Target, a glyoxalase/fosfomycin resistance/dioxygenase domain-containing protein from Brevibacterium casei: MPVSPHVFISGGQCAAAFERYRDILGGDLTIALAKDAPPEARMPGAPEDSVMHAELDLGDSRIMGADDPTGTGDAMTGVALFYAAPDPEVAKRIFDVLAEGGEVQMPFAPTFWSAGFGACIDQFGVPWMIDTTQEPAPQ

Starting design, a 65-residue minibinder: SAALLAQFLAHLRAVEAMRAQVLREMKKNKDDDDDDDDEKKRLRRRLDFLEYIMRYIVRKYLASQ

Computed backbone of the complex, before any changes:
Amino acid sequence: MPVSPHVFISGGQCAAAFERYRDILGGDLTIALAKDAPPEARMPGAPEDSVMHAELDLGDSRIMGADDPTGTGDAMTGVALFYAAPDPEVAKRIFDVLAEGGEVQMPFAPTFWSAGFGACIDQFGVPWMIDTTQEPAPQ
Amino acid sequence: SAALLAQFLAHLRAVEAMRAQVLREMKKNKDDDDDDDDEKKRLRRRLDFLEYIMRYIVRKYLASQ
């Protein structure tokens, strides 16, 4: 069973974040809301539309998440979600859309190790590294 | 090779420059005694990720040796 990242999204934005990830990356999205759980399993005061669990199944991998239950969630640090697309045009499109409303850390461009690589923090505070599986042109 | 080293250094320096810019912004916010905690968290997050990107670039260079 593969290791899958689980992210906590601040500000009640988990559903919006995972719907956007599905639009960008494809896959099968499943969302379980607080109102779908038995009352004894709900956090007191949690909104009915709070996401208890989100899962985006990409086939060989998955991303999981939930709305941050504490309301005091710190920014994600020390991690990044790594995604490689088959060619640099596809990877650049994914990078540009993920970076919308967020912050570019390393602009997407060819590097000495990749035909295209970039890094950003998306509008939901999730850090991404976007790579290309195609080899760079010979140097 | 000399060409590979030059490319490595160029990428590393570009990220270092952005890291230096974020550090300047962090010092400006700290001196203003502003209570915008979200902005401080945003800048810290950027700074930390830039540091990790620099390390990632170094690892890619070392792996190419």

The site comprised a largely hydrophobic face of target strands, including Phe117, Ile121 and Met129, bordered by polar Glu103 and Gln105 and a loop bearing Phe112 and Trp113. Binder helix 2 lay across the strands, while helix 1 mainly met the loop. Throughout, residues numbered up to 65 are the binder's and higher numbers are the target's. All structures and changes in binding were computed, not measured.

## Round 1

The variant p.His11Gln/p.Arg45Glu/p.Asp48Asn/p.Phe49Gly was a poorer predicted binder than the starting design, the initial reference. It could not be placed reliably. Binder Phe49 had covered target Ala80, Gln105, Ala119, Ile121, Pro127 and Met129, so losing its ring plausibly emptied the center of the interface, although the other substitutions may have contributed.

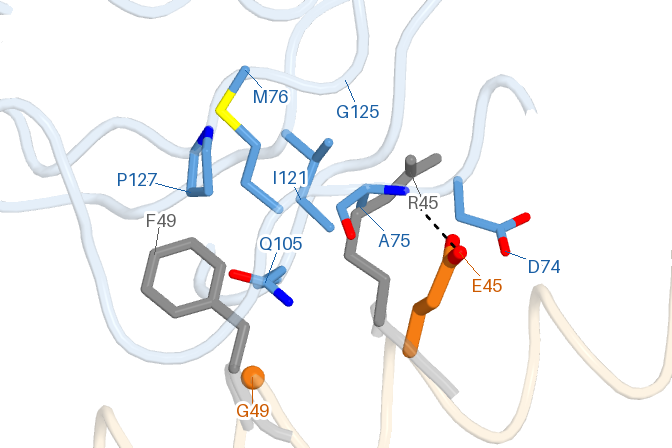
Substitutions p.Phe49Gly/p.Arg45Glu (old side chains gray, new orange) with target residues (blue) including Ala75, Gln105, Ile121 and Pro127. Throughout, dashed lines are the polar contacts of just the one model drawn; the text goes by what most predictions agree on, which may be fewer bonds.

## Round 2

With p.His11Asn/p.Lys40Gln/p.Leu50Ala/p.Tyr52Met, the modelled interaction became stronger, and this variant became the reference. Asn11 stayed against target Thr111 and hydrogen-bonded to the Phe112 backbone. Flexible Met52 extended the former Gly78 contact to Val79 and Ala80. Ala50 largely withdrew from Gln105, and position 40 remained outside the interface. Elsewhere, Tyr56 gained contact with Phe82 and a hydrogen bond to Asp131. Asn11 and Met52 were likely contributors, but neither was tested alone.

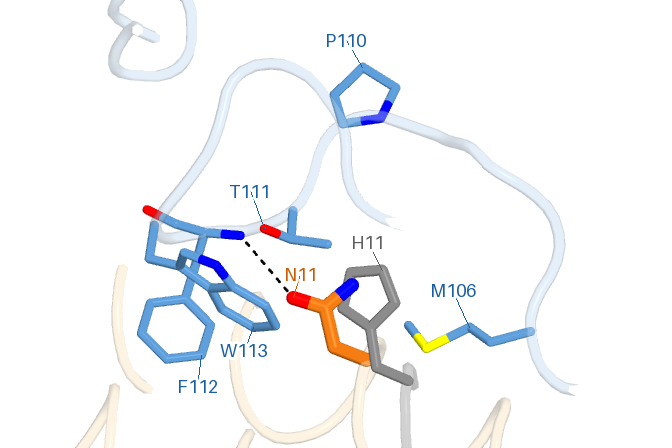
Substitution p.His11Asn beside target Thr111, Phe112 and Trp113.

## Round 3

The calculation strongly disfavored p.Arg42Ile/p.Arg45Met/p.Lys60Leu. No dependable binding mode emerged. In the reference, Arg42 formed a salt bridge with target Glu103, Arg45 lay against Ala75, Thr77 and Ile121, and Lys60 rested on Phe112 and Trp113. Removing three positive charges may have been costly against this acidic target.

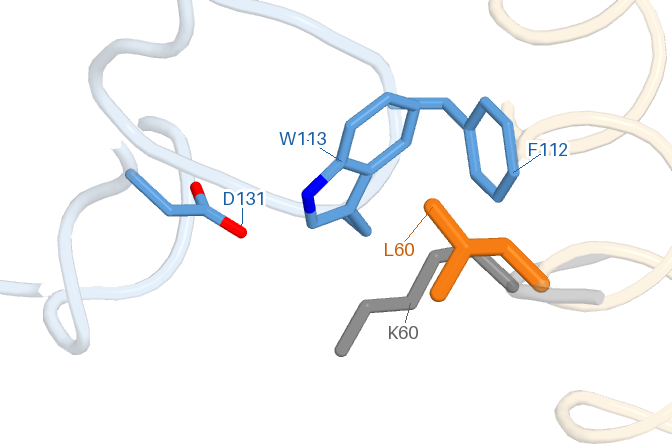
Substitution p.Lys60Leu, overlaid on the reference pose, with target Phe112, Trp113 and Asp131.

## Round 4

The pair p.Met52Leu/p.Tyr56Met was predicted to impair binding. Leu52 no longer reached target Ala80. Met56 still met Phe82, Trp113 and Phe117 and added Met129, but lost the Asp131 hydrogen bond. A flat ring may suit this aromatic pocket better than a flexible chain.

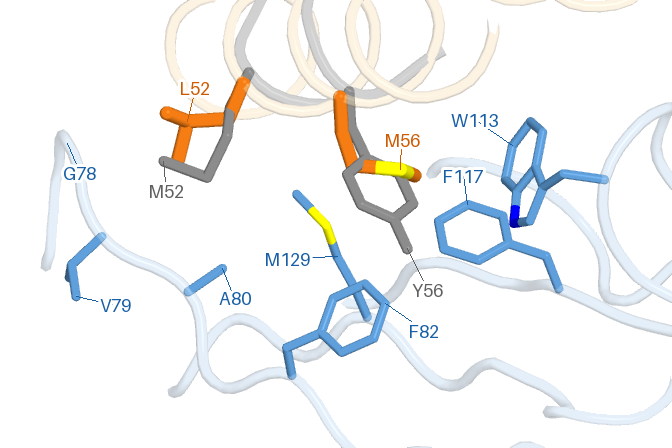
Substitutions p.Met52Leu/p.Tyr56Met with target Ala80, Phe82, Trp113 and Phe117.

## Round 5

Introducing p.Phe8Met/p.Ala50Arg/p.Lys60Arg made the modelled interaction much weaker. The binder's placement was uncertain, leaving only the old contacts as a guide. Phe8 and Lys60 had both touched target Phe112, and Arg50 added bulk and charge near Gln105. Preserving the charge at position 60 did not suffice in this combination.

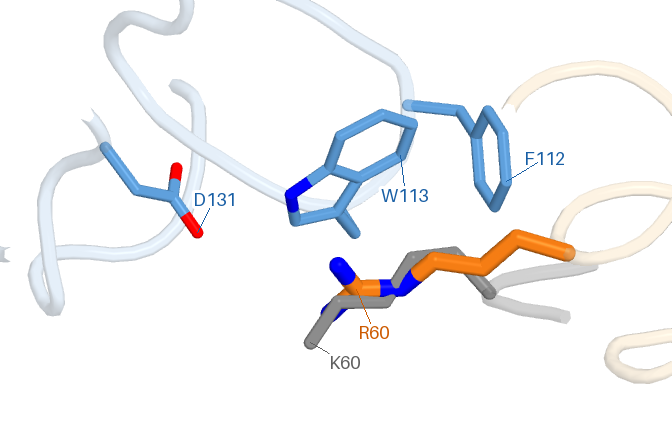
Substitution p.Lys60Arg near target Phe112, Trp113 and Asp131.

## Round 6

The set p.Leu4Phe/p.Lys41Ser/p.Tyr56Arg was predicted to be deleterious. Phe4 retained the target Phe112 contact, whereas Ser41 gave up a salt bridge to Asp74. Arg56 formed one with Asp131 but left Trp113. The new ion pair apparently did not offset these losses.

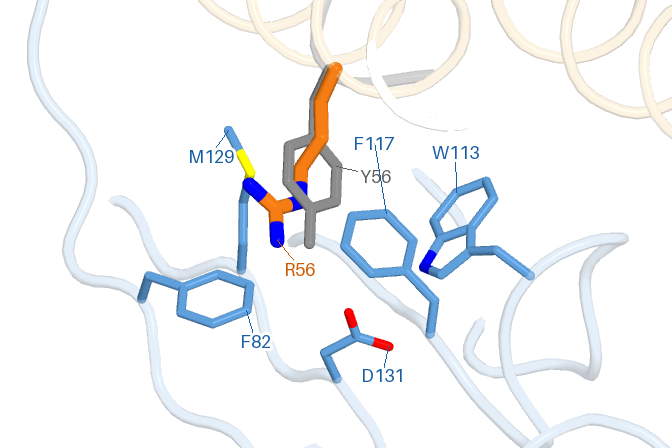
Substitution p.Tyr56Arg among target Phe82, Trp113, Phe117 and Asp131.

## Round 7

The variant p.Gln7Trp/p.Ala14Pro was a better predicted binder and replaced the reference. Gln7 had touched only target Phe112, but the broad indole of Trp7 also reached Pro110, Thr111, Pro136 and Gln139. Pro14 merely grazed Pro107. Because proline usually strains a helix, the added tryptophan surface was the likelier source of the gain.

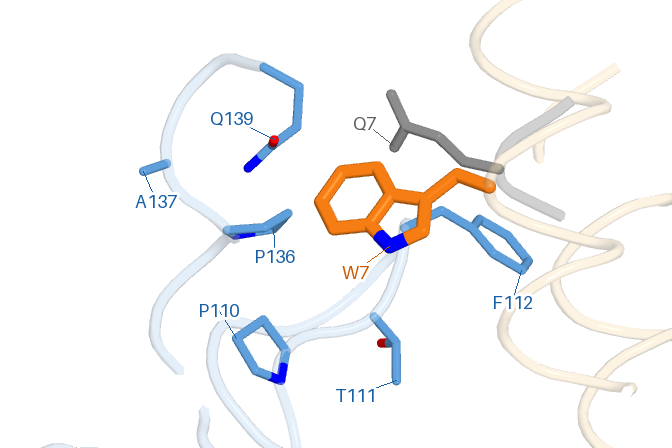
Substitution p.Gln7Trp with target Pro110, Thr111, Phe112, Pro136 and Gln139.

## Round 8

Together, p.Phe49Leu/p.Lys60Leu were predicted to impair binding severely. The complex could not be modelled with confidence. Leucine may have been too small to span the patch under Phe49, from target Ala80 to Pro127. However, Leu60 had also featured in round 3 and could equally have been responsible.

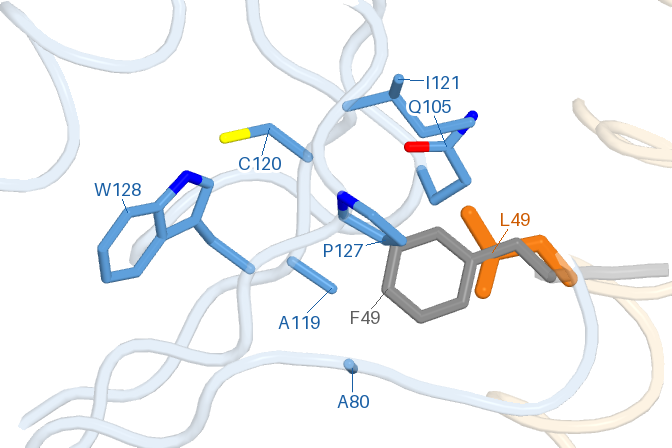
Substitution p.Phe49Leu, superimposed on the reference pose, with target Ala80, Ala119, Ile121 and Pro127.

## Round 9

A much poorer predicted binder resulted from p.Phe8Thr/p.Arg45His. Thr8 still touched target Phe112, His45 traded Ala75 for packing and a backbone hydrogen bond at Met76, and Trp7 lost Pro110. These modest shifts did not explain so large a decline. The missing ring at position 8 or reduced charge at 45 may have mattered.

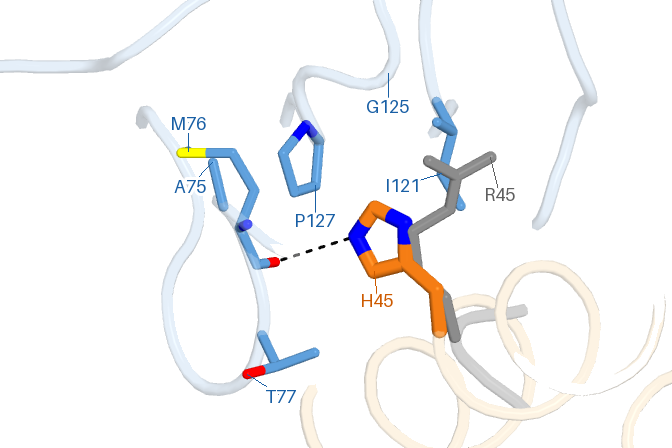
Substitution p.Arg45His beside target Ala75, Met76, Thr77 and Ile121.

## Round 10

The calculation favored p.Ala50Leu/p.Tyr56Phe/p.Val58Thr, and all three were carried forward. Leu50 restored the original packing against target Gln105. Tyr56 had by now lost its Asp131 hydrogen bond, so its hydroxyl was probably dispensable. Phe56 kept Trp113, Phe117 and Met129 and regained Phe82, consistent with a pocket suited to a nonpolar ring. Thr58 made no lasting contact.

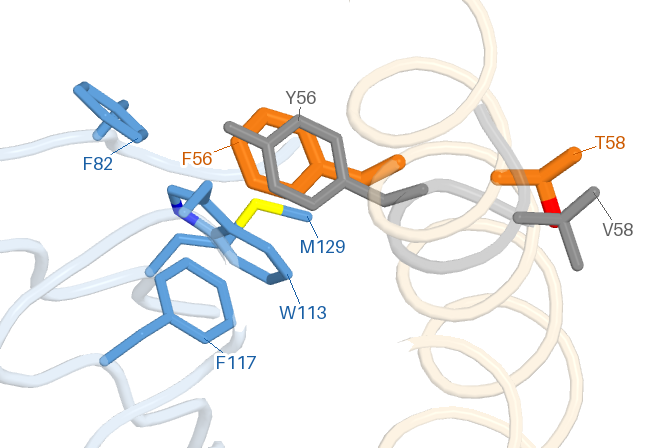
Substitutions p.Tyr56Phe/p.Val58Thr with target Phe82, Trp113, Phe117 and Met129.

## Round 11

The pair p.Met18Val/p.Ser64Ala was predicted to be beneficial and entered the reference. Val18 maintained contact with target Gln105, and Ala64 brushed Phe112. Meanwhile, Arg46 gained hydrogen bonds to Gln105, and Pro14 settled against Pro107. The smaller valine may have let its neighbors fit more closely.

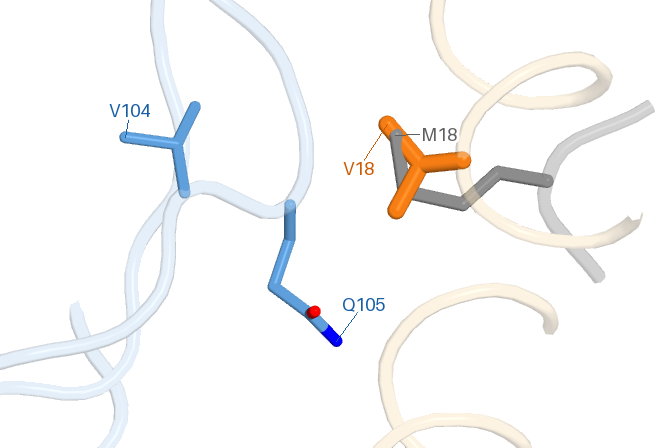
Substitution p.Met18Val next to target Val104 and Gln105.

## Round 12

With p.Val15Met/p.Arg45Ile/p.Lys60Phe/p.Tyr61Met, the modelled interaction weakened sharply. No reliable arrangement was found. Val15 had rested on target Met106, and Lys60 and Tyr61 on the Phe112 loop. Arg45 had donated a hydrogen bond to the Gly125 backbone, which an isoleucine side chain cannot do. Any of these disturbances could have contributed.

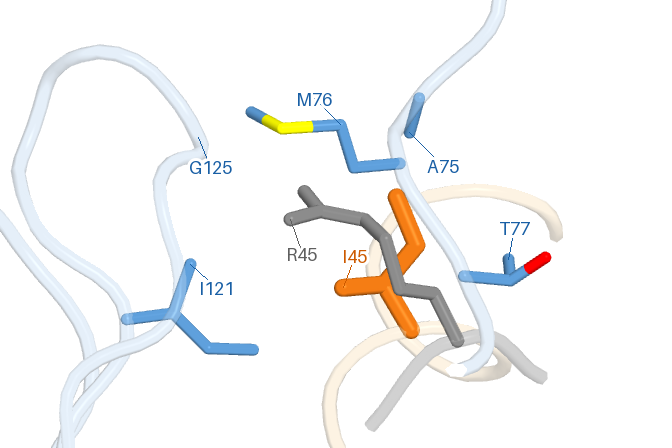
Substitution p.Arg45Ile, overlaid on the reference pose, with target Ala75, Thr77, Ile121 and Gly125.

## Round 13

The variant p.Arg44Glu/p.Asp48Asn was disfavored by the calculation. Position 44 stayed clear of the target, and position 48 only skimmed Thr77 before and after, so the contacts offered no explanation.

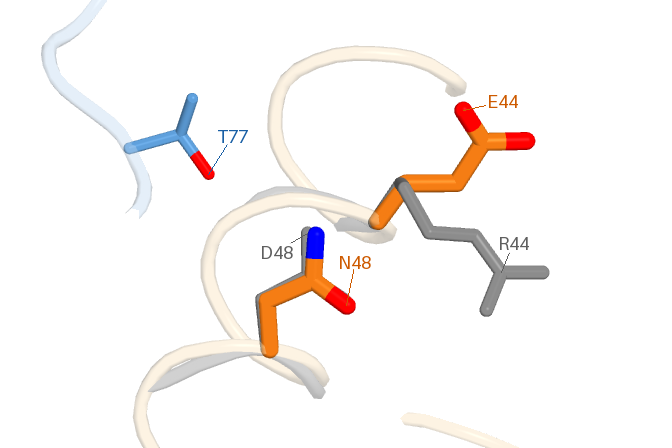
Substitutions p.Arg44Glu/p.Asp48Asn with target Thr77.

## Round 14

Combining p.Leu9Glu/p.Asp37Glu was predicted to be highly deleterious. Neither position had engaged the target steadily, yet the variant's docking became uncertain. Replacing hydrophobic Leu9 with a charge might have disturbed the binder's own fold or increased repulsion from the acidic target.

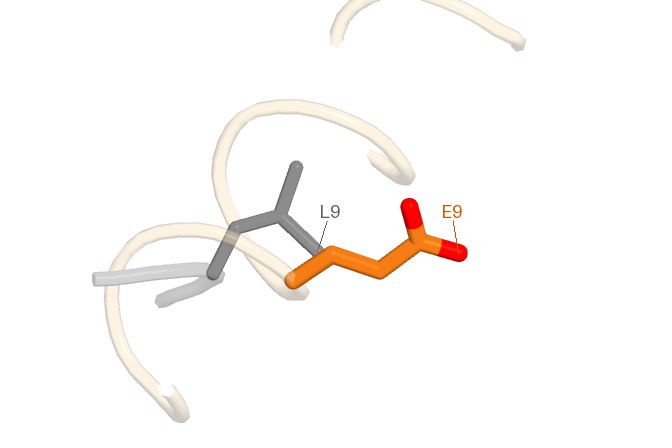
Substitution p.Leu9Glu, with no target residue near enough to show.

## Round 15

The calculation strongly disfavored p.Pro14Met/p.Phe56Tyr. Met14 still met target Pro107, but Tyr56 lost Phe82, mirroring round 10. Arg46 also lost its hydrogen bonds to Gln105, and Ile53 left Met106. This suggested a shift along helix 2, which either substitution could have caused.

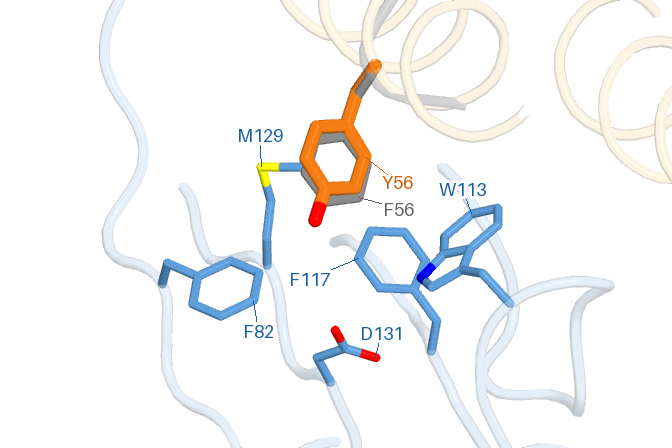
Substitution p.Phe56Tyr among target Phe82, Trp113, Phe117 and Met129.

## Round 16

The variant p.Leu4Tyr/p.Phe8Met/p.Leu50His/p.Phe56Tyr was a far poorer predicted binder. Its contacts could not be assigned confidently. Leu4 and Phe8 had lain against target Phe112, Leu50 against Gln105, and Phe56 in the aromatic pocket. Making three of these side chains more polar may have compromised their packing.

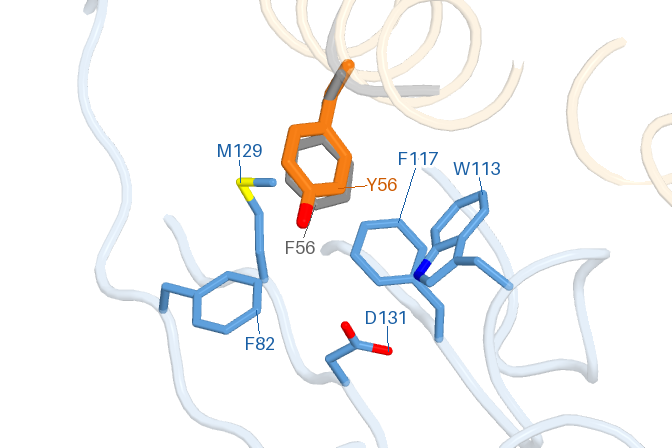
Substitution p.Phe56Tyr with target Phe82, Trp113, Phe117 and Asp131.

## Round 17

The pair p.Asp33Gly/p.Leu62Glu was predicted to be roughly neutral and was not retained. Neither loop position 33 nor helix 2 position 62 made persistent target contact in either design.

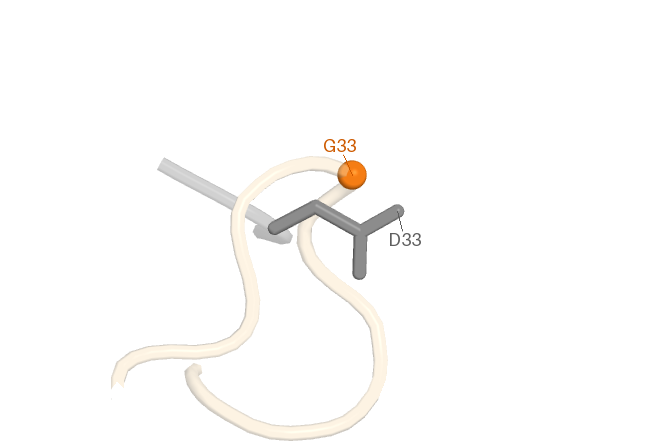
Substitution p.Asp33Gly, with no target residue close enough to draw.

## Final design

The round 11 variant was the best overall, a far better predicted binder than the starting design, with a confidently modelled interface. It carried p.Gln7Trp/p.His11Asn/p.Ala14Pro/p.Met18Val/p.Lys40Gln/p.Tyr52Met/p.Tyr56Phe/p.Val58Thr/p.Ser64Ala.

Final sequence: SAALLAWFLANLRPVEAVRAQVLREMKKNKDDDDDDDDEQKRLRRRLDFLEMIMRFITRKYLAAQ

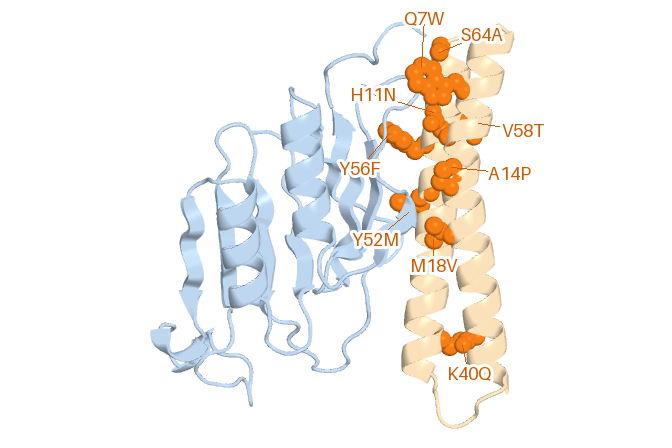
The final complex, with the target pale blue, the binder pale orange and side chains differing from the start as orange spheres.

Since substitutions always came in groups, preferences at single positions remained inferences. On the target's strands, the predictions favored nonpolar rings at binder positions 49 and 56, supported by hydrophobic Met52, Ile53 and Ile57. Around the target's Phe112 loop, they favored a broad aromatic at 7, phenylalanine at 8, a small hydrogen-bonding amide at 11 and lysine at 60. At the polar rim, the favored designs kept Arg42 and Arg46 paired with target Glu103, Arg45 near the Gly125 backbone and, ultimately, a compact Val18 beside Gln105.

The predictions disfavored combinations that shrank Phe49, removed the ring at 56 or restored its hydroxyl, or replaced Phe8, Arg45 or Lys60. They also argued for caution with acidic residues at binder positions 9 and 44, even though both lay outside the interface.